# Nanobody design against a DUF3237 domain-containing protein

The target, a DUF3237 domain-containing protein from Dehalococcoidia: MPGEFYIEGKKQQETLEQLRGEEPVTGSTVASWQLAEGEVAVIGETGKRFKIHDLTLSIHNLVGNQITIRLYKPVYGIERCCYEQIFDAGSDPPGLPVINGTWAIHDVLRVTLESNNAADNNRVVDYDYMLEAMS

The starting nanobody, numbered sequentially along its chain: EVQLVESGGGLVQAGGSLGLSCSASGLISEDHSSGWYRQAPGKQREFVARIGVLGTLVYADTVKGRFTISRDNAKNTVYLQMNSLKPEDTAVYYCSSQYAYRPVYWGQGTLVTVSS

Predicted starting complex, target first:
Amino acid sequence: MPGEFYIEGKKQQETLEQLRGEEPVTGSTVASWQLAEGEVAVIGETGKRFKIHDLTLSIHNLVGNQITIRLYKPVYGIERCCYEQIFDAGSDPPGLPVINGTWAIHDVLRVTLESNNAADNNRVVDYDYMLEAMS
Amino acid sequence: EVQLVESGGGLVQAGGSLGLSCSASGLISEDHSSGWYRQAPGKQREFVARIGVLGTLVYADTVKGRFTISRDNAKNTVYLQMNSLKPEDTAVYYCSSQYAYRPVYWGQGTLVTVSS
């Protein structure tokens, strides 16, 4: 079947998934966001490589006006903060595109959140991204 | 082992100003966020101010515009300048330091008393 492409065929869809290794990942996390920096998600796995596409967080359940979102990844063997932004749950969109594009990562990418408002403690933060394995 | 030592607390008149400092030692990584919390008698510890890993500034609404957090990385010291103090600012003030999501390190606290 060299050179043939079937849009409706399951074989074509499975082949593309095998070649790309992309999968959607969604989840939710609850923490005391005002008392300490809380871990929203840990993406990837120690000793492995991956690409992450379009990491989006939902803060629709939060009410703080200074919500800090951070990303951490390894740099020369040491986990470093590579992203830190403040958002306002009252005025910013509830769906925040924290990574708008593709990052190639080894080991893990850690996503955290903090709030300045005690009403955000024990509220849900949702996340959504595409994960592509690298071989 | 991280150690945090606060100083600068004391008695001050309402409307006055006071500066707190927090010296840190034993930090494993430079990627710490630092902050101030306070606890008044009979109340829960509450957030006051935070300076993030990349220098972002966050304040509780009750102190915004009156308090300023700053950091001197060369001295491993974090400051809290408190202006326009009110009796309700009376509390033990605690310095904090946190690396990523790991447990927060706390200082021993310094008492600030604001008299009317």

All structures and binding effects here came from model predictions, and experiments might show something different.

Variant 1. The substitution p.Val58Gln replaced a CDR2 valine that lay against target Gln66, Ile86 and Asn116. Predicted affinity was lower, so the starting nanobody remained the reference, the best design so far. Gln58 hydrogen-bonded to target Thr68 and the Gln66 backbone but lost Ile86 and Asn116. The polar bonds probably did not repay the lost packing.

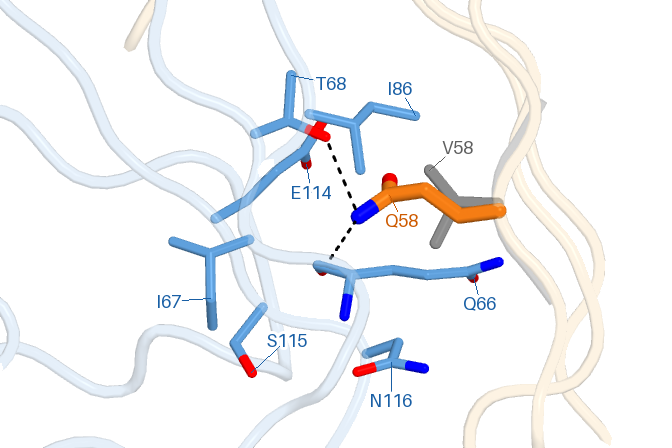
The p.Val58Gln substitution, with the old side chain gray, the new one orange, and target residues including Gln66, Thr68 and Ile86 blue. Each close-up shows one of several predicted models, with close polar atoms joined by dashes; a bond that most other predictions lack is treated as absent in the text.

Variant 2. Here p.Val58Ala shortened the same valine, while p.Gln98Arg replaced a CDR3 glutamine that touched target Glu37 and bonded to its backbone. The variant underperformed in silico and was dropped. Ala58 reached only target Gln66, and Arg98 met Glu37 without a hydrogen bond or salt bridge. Either loss could have been responsible.

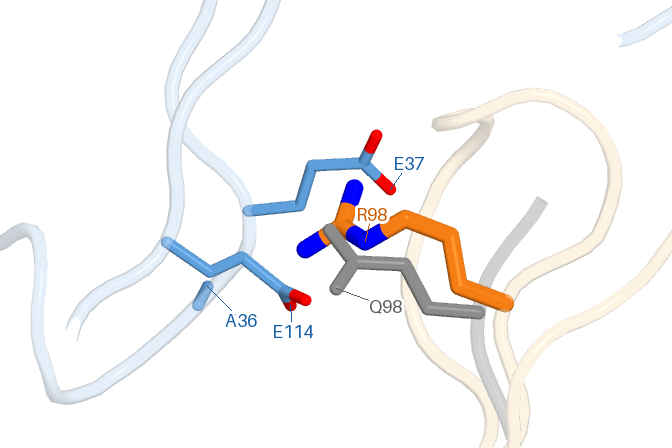
The p.Gln98Arg substitution beside target Ala36, Glu37 and Glu114.

Variant 3. CDR2 received p.Arg50Ile, p.Thr56Lys and p.Leu57Tyr. Arg50 had formed a salt bridge with target Glu114, Thr56 hydrogen bonds with target Glu84, and Leu57 a backbone bond with target Gln66. The modelled interaction got weaker, and the reference stood. Tyr57 kept its bond, but Ile50 and Lys56 lost those to the glutamates, a plausible cause.

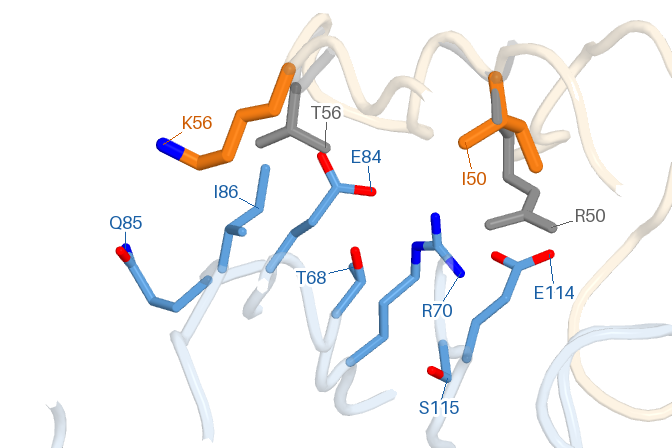
The p.Thr56Lys and p.Arg50Ile substitutions near target Glu84, Ile86 and Glu114.

Variant 4. This combined p.Ser33Thr in CDR1 with p.Ala100Gly and p.Tyr101Gly in CDR3. Ser33 had grazed target Glu37 and Arg70, Ala100 had rested on target Tyr72, and Tyr101 on target Glu39 and Arg110. Predicted affinity was far higher, and this became the reference. Thr33 and Gly101 made only glancing contacts, while the Gly100 backbone bonded to target Arg110. Binder Glu30 gained a salt bridge to target Arg80, and binder Tyr99 settled against target Tyr72. Shedding bulk may have let CDR3 seat better, though no substitution was isolated.

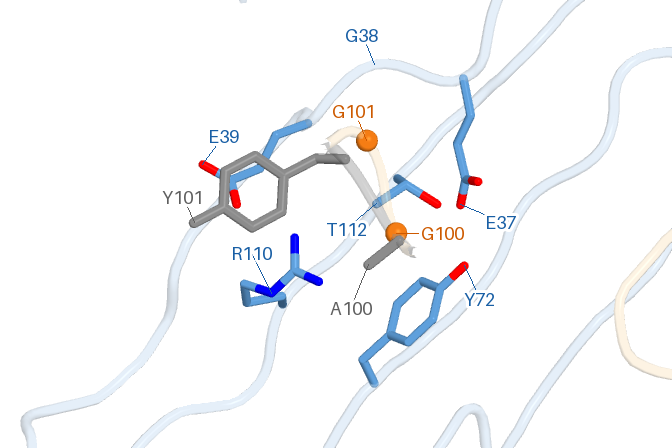
The p.Ala100Gly and p.Tyr101Gly substitutions among target Glu39, Tyr72 and Arg110.

Variant 5. CDR3 took p.Tyr99Leu and p.Gly101Arg. Tyr99 had touched target Tyr72 and hydrogen-bonded to Glu79, while Gly101 had skimmed target Glu37, Gly38 and Thr112. The pair was predicted to diminish binding greatly and was discarded. Leu99 held no lasting contact. Arg101 paired with target Glu39 but approached the positive Arg110, so lost aromatic packing and repulsion may both have mattered.

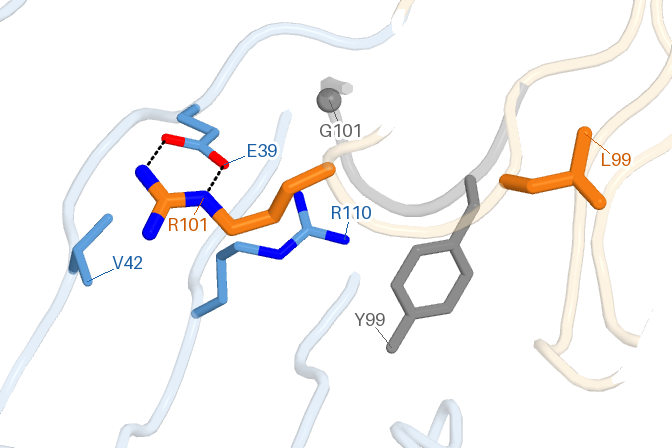
The p.Gly101Arg and p.Tyr99Leu substitutions with target Glu39, Val42 and Arg110, the old binder overlaid on the new pose.

Variant 6. Alone, p.Tyr99Phe removed the hydroxyl from the ring beside target Tyr72 and Glu79. Predicted affinity was about the same, and the reference kept its tyrosine. Phe99 leaned on both residues without the hydrogen bonds, and binder Arg102 gained a salt bridge to target Glu79. The hydroxyl therefore seemed dispensable.

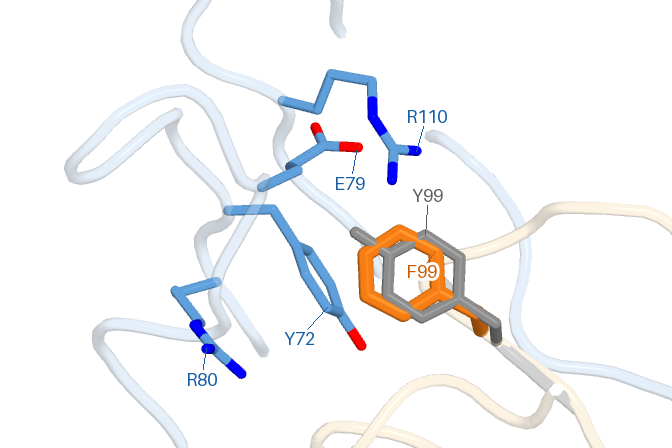
The p.Tyr99Phe substitution beside target Tyr72 and Glu79.

Variant 7. In CDR3, p.Gly100Arg replaced the glycine whose backbone bonded to target Arg110. The modelled interaction got much weaker, so glycine stayed. Arg100 lay against target Tyr72 and bonded to the Glu79 backbone, while the Arg110 bond vanished and binder Tyr99 left Tyr72. The long side chain probably crowded its neighbour.

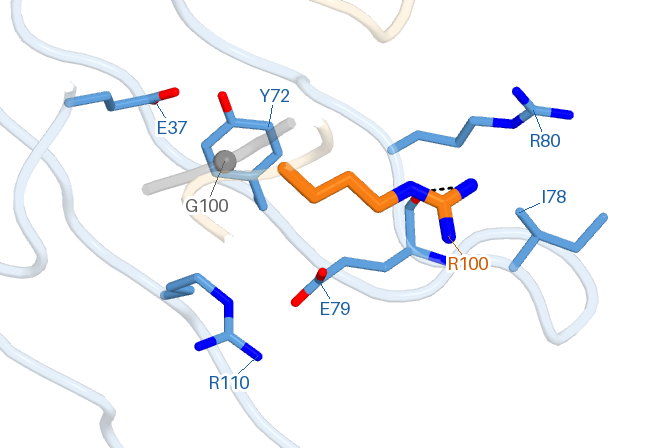
The p.Gly100Arg substitution among target Tyr72, Glu79 and Arg110.

Variant 8. With p.Gly101Leu, a branched side chain appeared where CDR3 had only brushed target Glu37, Gly38 and Thr112. It underperformed heavily in silico and was not kept. Leu101 touched target Glu79 and Arg110, but binder Tyr99 lost its Tyr72 packing and binder Glu30 its salt bridge. This single substitution suggested that bulk here disturbed the wider fit.

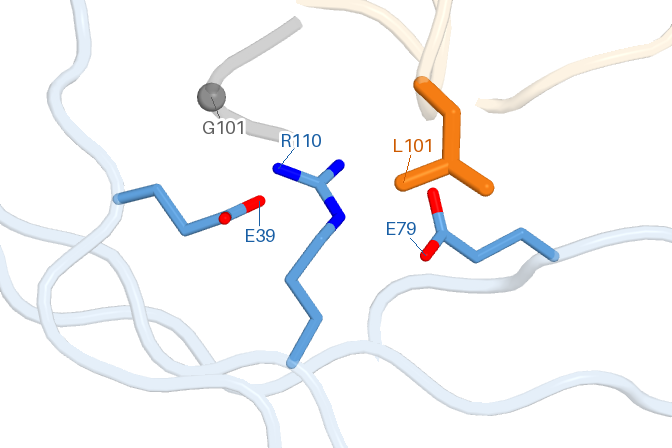
The p.Gly101Leu substitution with target Glu39, Glu79 and Arg110, the old binder overlaid on the new pose.

Variant 9. This joined p.Glu30Lys in CDR1, p.Tyr59Arg in CDR2 and p.Gly101Ile at the lightly engaged CDR3 glycine. Glu30 had paired with target Arg80, and the Tyr59 backbone had bonded to target Gln66 and Asn116. Predicted affinity was far lower, leaving the reference unchanged. Arg59 preserved the backbone bonds, Lys30 found no stable partner, and Ile101 pressed on target Gly38, Glu39, Arg110 and Thr112. Charge reversal and CDR3 crowding were both plausible causes.

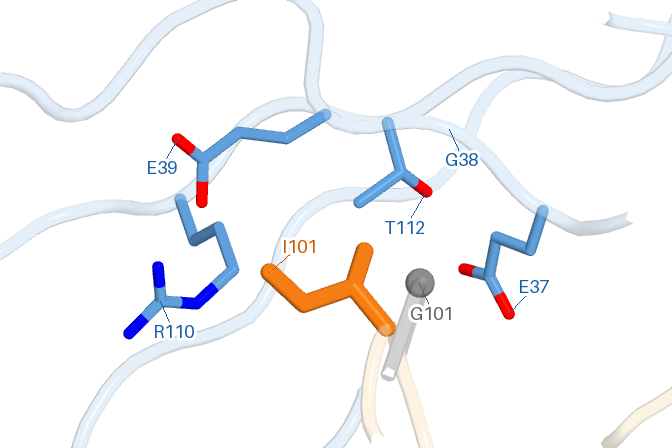
The p.Gly101Ile substitution near target Gly38, Glu39, Arg110 and Thr112.

Variant 10. Next, p.Gly101Thr changed that glycine alongside p.Val53Phe in CDR2, where valine had touched target Cys81 and made a backbone bond to Glu84. The variant was predicted to diminish binding sharply and was set aside. Phe53 touched both residues but lost the bond, and Thr101 lay against target Glu37 through Glu39 and Thr112. Binder Leu54, Thr56 and Gln98 lost packing, perhaps displaced by the larger side chains.

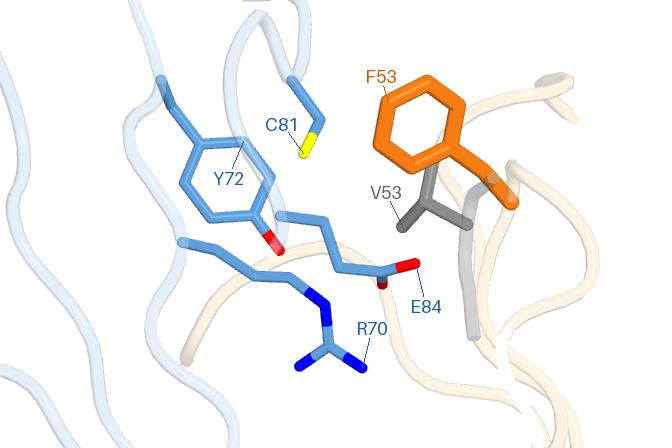
The p.Val53Phe substitution beside target Cys81 and Glu84.

Variant 11. The substitutions were p.Thr56Ser and p.Val58Ala in CDR2, plus p.Gly100Ala in CDR3. The old residues had contacted target Glu84 and Ile86, Gln66 and Asn116, and Arg110, respectively. The modelled interaction was essentially unchanged, and the reference stood. Ser56 added a backbone bond to target Glu84, Ala58 lost target Asn116, and Ala100 traded target Arg110 for Tyr72. Gains and losses may have cancelled.

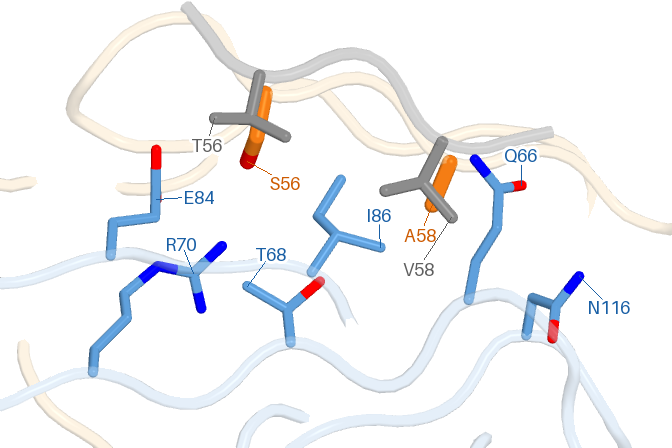
The p.Thr56Ser and p.Val58Ala substitutions near target Gln66, Glu84 and Ile86.

Variant 12. Charges arrived through p.Thr33Asp in CDR1 and p.Gly55Arg in CDR2. Thr33 had grazed target Glu37, Arg70 and Glu114, and Gly55 target Glu84. Predicted affinity fell steeply, and neither was retained. Arg55 had no persistent contact. Asp33 formed a salt bridge with target Arg70 but sat near Glu37 and Glu114, whose repulsion may have outweighed it.

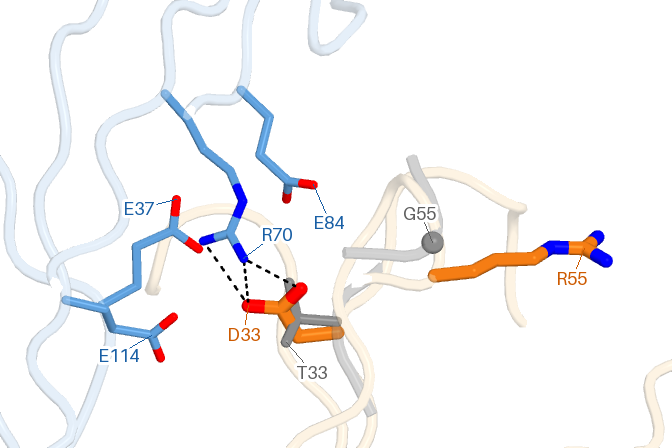
The p.Thr33Asp and p.Gly55Arg substitutions with target Glu37, Arg70, Glu84 and Glu114.

Variant 13. In CDR3, p.Gly100Ala and p.Arg102Gly altered two neighbours of target Arg110: the glycine had bonded to it, and the arginine had held a like charge nearby. The variant roughly matched the reference in silico and was not adopted. Ala100 met target Tyr72, Gly102 made no lasting contact, and binder Glu30 lost its salt bridge. Any relief from repulsion was apparently small or offset.

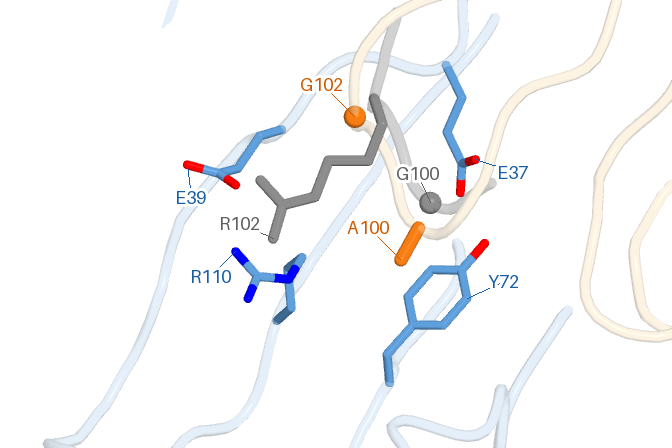
The p.Gly100Ala and p.Arg102Gly substitutions near target Glu37, Tyr72 and Arg110.

Variant 14. This combined p.Asp31Glu in CDR1 with p.Tyr99Trp and p.Gly101Ser in CDR3. Asp31 had engaged target Arg80 and Cys81, Tyr99 target Tyr72 and Glu79, and Gly101 very little. The modelled interaction became far weaker, and all were dropped. Glu31 formed a salt bridge with target Arg80, and Ser101 touched target Gly38 and Glu39. However, Trp99 disengaged and binder Gly100 lost its backbone bond, making CDR3 the likelier cause.

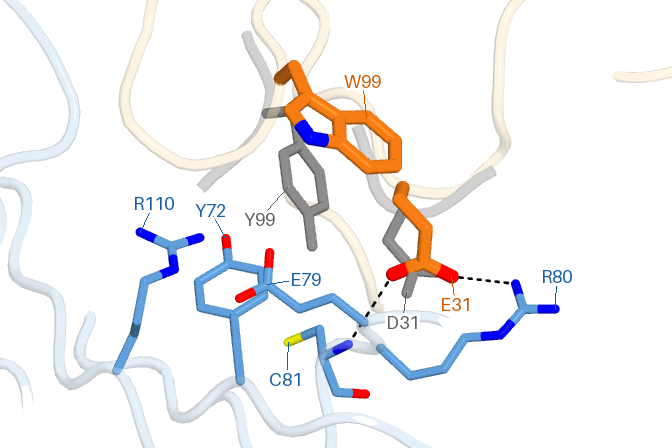
The p.Asp31Glu and p.Tyr99Trp substitutions with target Tyr72, Glu79, Arg80 and Cys81.

Variant 15. Here p.Leu54Asn in CDR2 accompanied p.Gly100Ala. Leu54 had met target Glu84 through packing and a backbone bond, and Gly100 had bonded to target Arg110. The pair outperformed the reference in silico and replaced it. Asn54 kept the backbone bond and Ala100 rested on target Tyr72, while binder Gly101 bonded to target Glu37 and binder Arg102 paired with target Glu79. Since Ala100 had appeared in two neutral variants, a polar residue beside Glu84 may have helped, but asparagine was not tested alone.

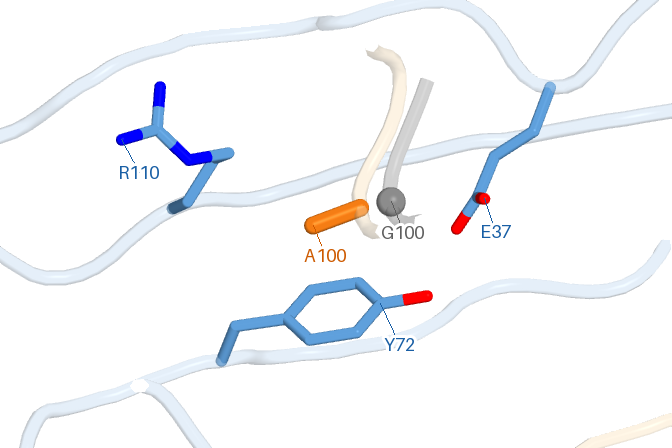
The p.Gly100Ala substitution among target Glu37, Tyr72 and Arg110.

Variant 16. CDR2 received p.Gly52Asp and p.Asn54Gly. Gly52 had scarcely reached target Arg70 and Glu84, and the Asn54 backbone had bonded to the latter. Predicted affinity hardly moved, so the reference stayed. Gly54 kept that bond. Asp52 bonded to target Thr68 and paired with Arg70, gains probably balanced by repulsion from target Glu84 and Glu114.

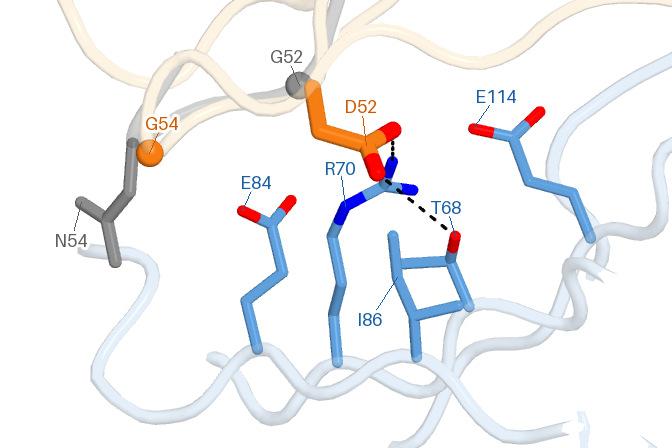
The p.Gly52Asp and p.Asn54Gly substitutions near target Thr68, Arg70, Glu84 and Glu114.

Variant 17. The single substitution p.Gly52Gln placed a neutral amide at the same CDR2 position, just within reach of target Arg70 and Glu84. It was predicted to boost binding and became the reference. Gln52 hydrogen-bonded to target Thr68 and Arg70 and lay against Thr68 and Glu84, while binder Asn54 gained another bond to target Glu84. Glutamine likely filled this polar space without the repulsion that aspartate brought.

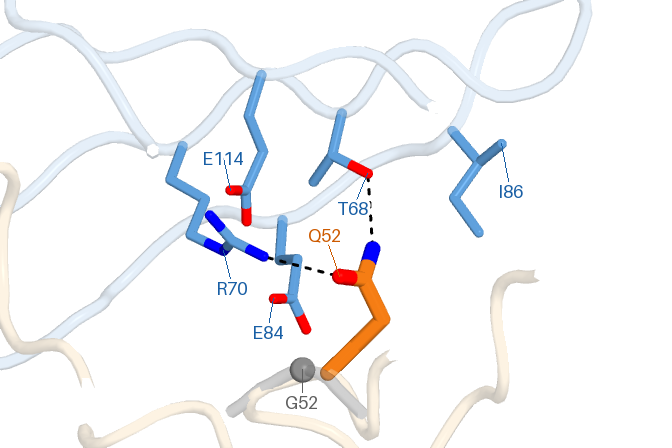
The p.Gly52Gln substitution among target Thr68, Arg70 and Glu84.

Variant 17 was the best design overall, with a confidently modelled interface and far higher predicted affinity than the start. It carried p.Ser33Thr, p.Gly52Gln, p.Leu54Asn and p.Tyr101Gly, position 100 having returned to alanine.

Its sequence: EVQLVESGGGLVQAGGSLGLSCSASGLISEDHTSGWYRQAPGKQREFVARIQVNGTLVYADTVKGRFTISRDNAKNTVYLQMNSLKPEDTAVYYCSSQYAGRPVYWGQGTLVTVSS

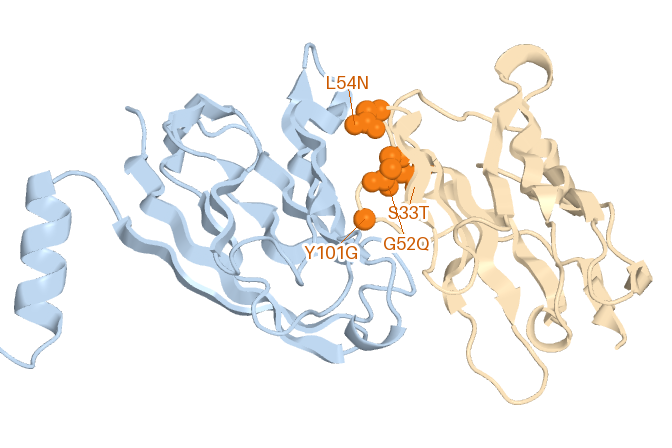
The final complex, with the target pale blue, the binder pale orange, and side chains that differ from the start as orange spheres.

Against this target, the predictions favored small residues in the middle of CDR3. Binder position 101 did best as glycine: every variant that restored a side chain there fared far worse, although only leucine was tested alone. Position 100 accepted glycine or alanine but not arginine. Position 99 suited tyrosine or phenylalanine beside target Tyr72 and Glu79, whereas leucine and tryptophan lost contact in variants that also changed position 101.

In CDR2, the predictions favored neutral hydrogen-bonding side chains facing the mixed charges of target Arg70, Glu84 and Glu114: glutamine at binder position 52 and, less certainly, asparagine at 54. Valine was preferred to glutamine at 58. Combined substitutions also supported keeping binder Arg50 for its salt bridge, Val53, and a small hydroxyl-bearing residue at 56. Binder Asp31, Tyr59, Gln98 and Arg102 supplied further contacts, as did the untested framework residues Tyr37, Phe47 and Asp61. The main things to avoid, by these predictions, were bulk at binder positions 100 and 101, and new charges that gained a salt bridge only by sitting beside a like charge.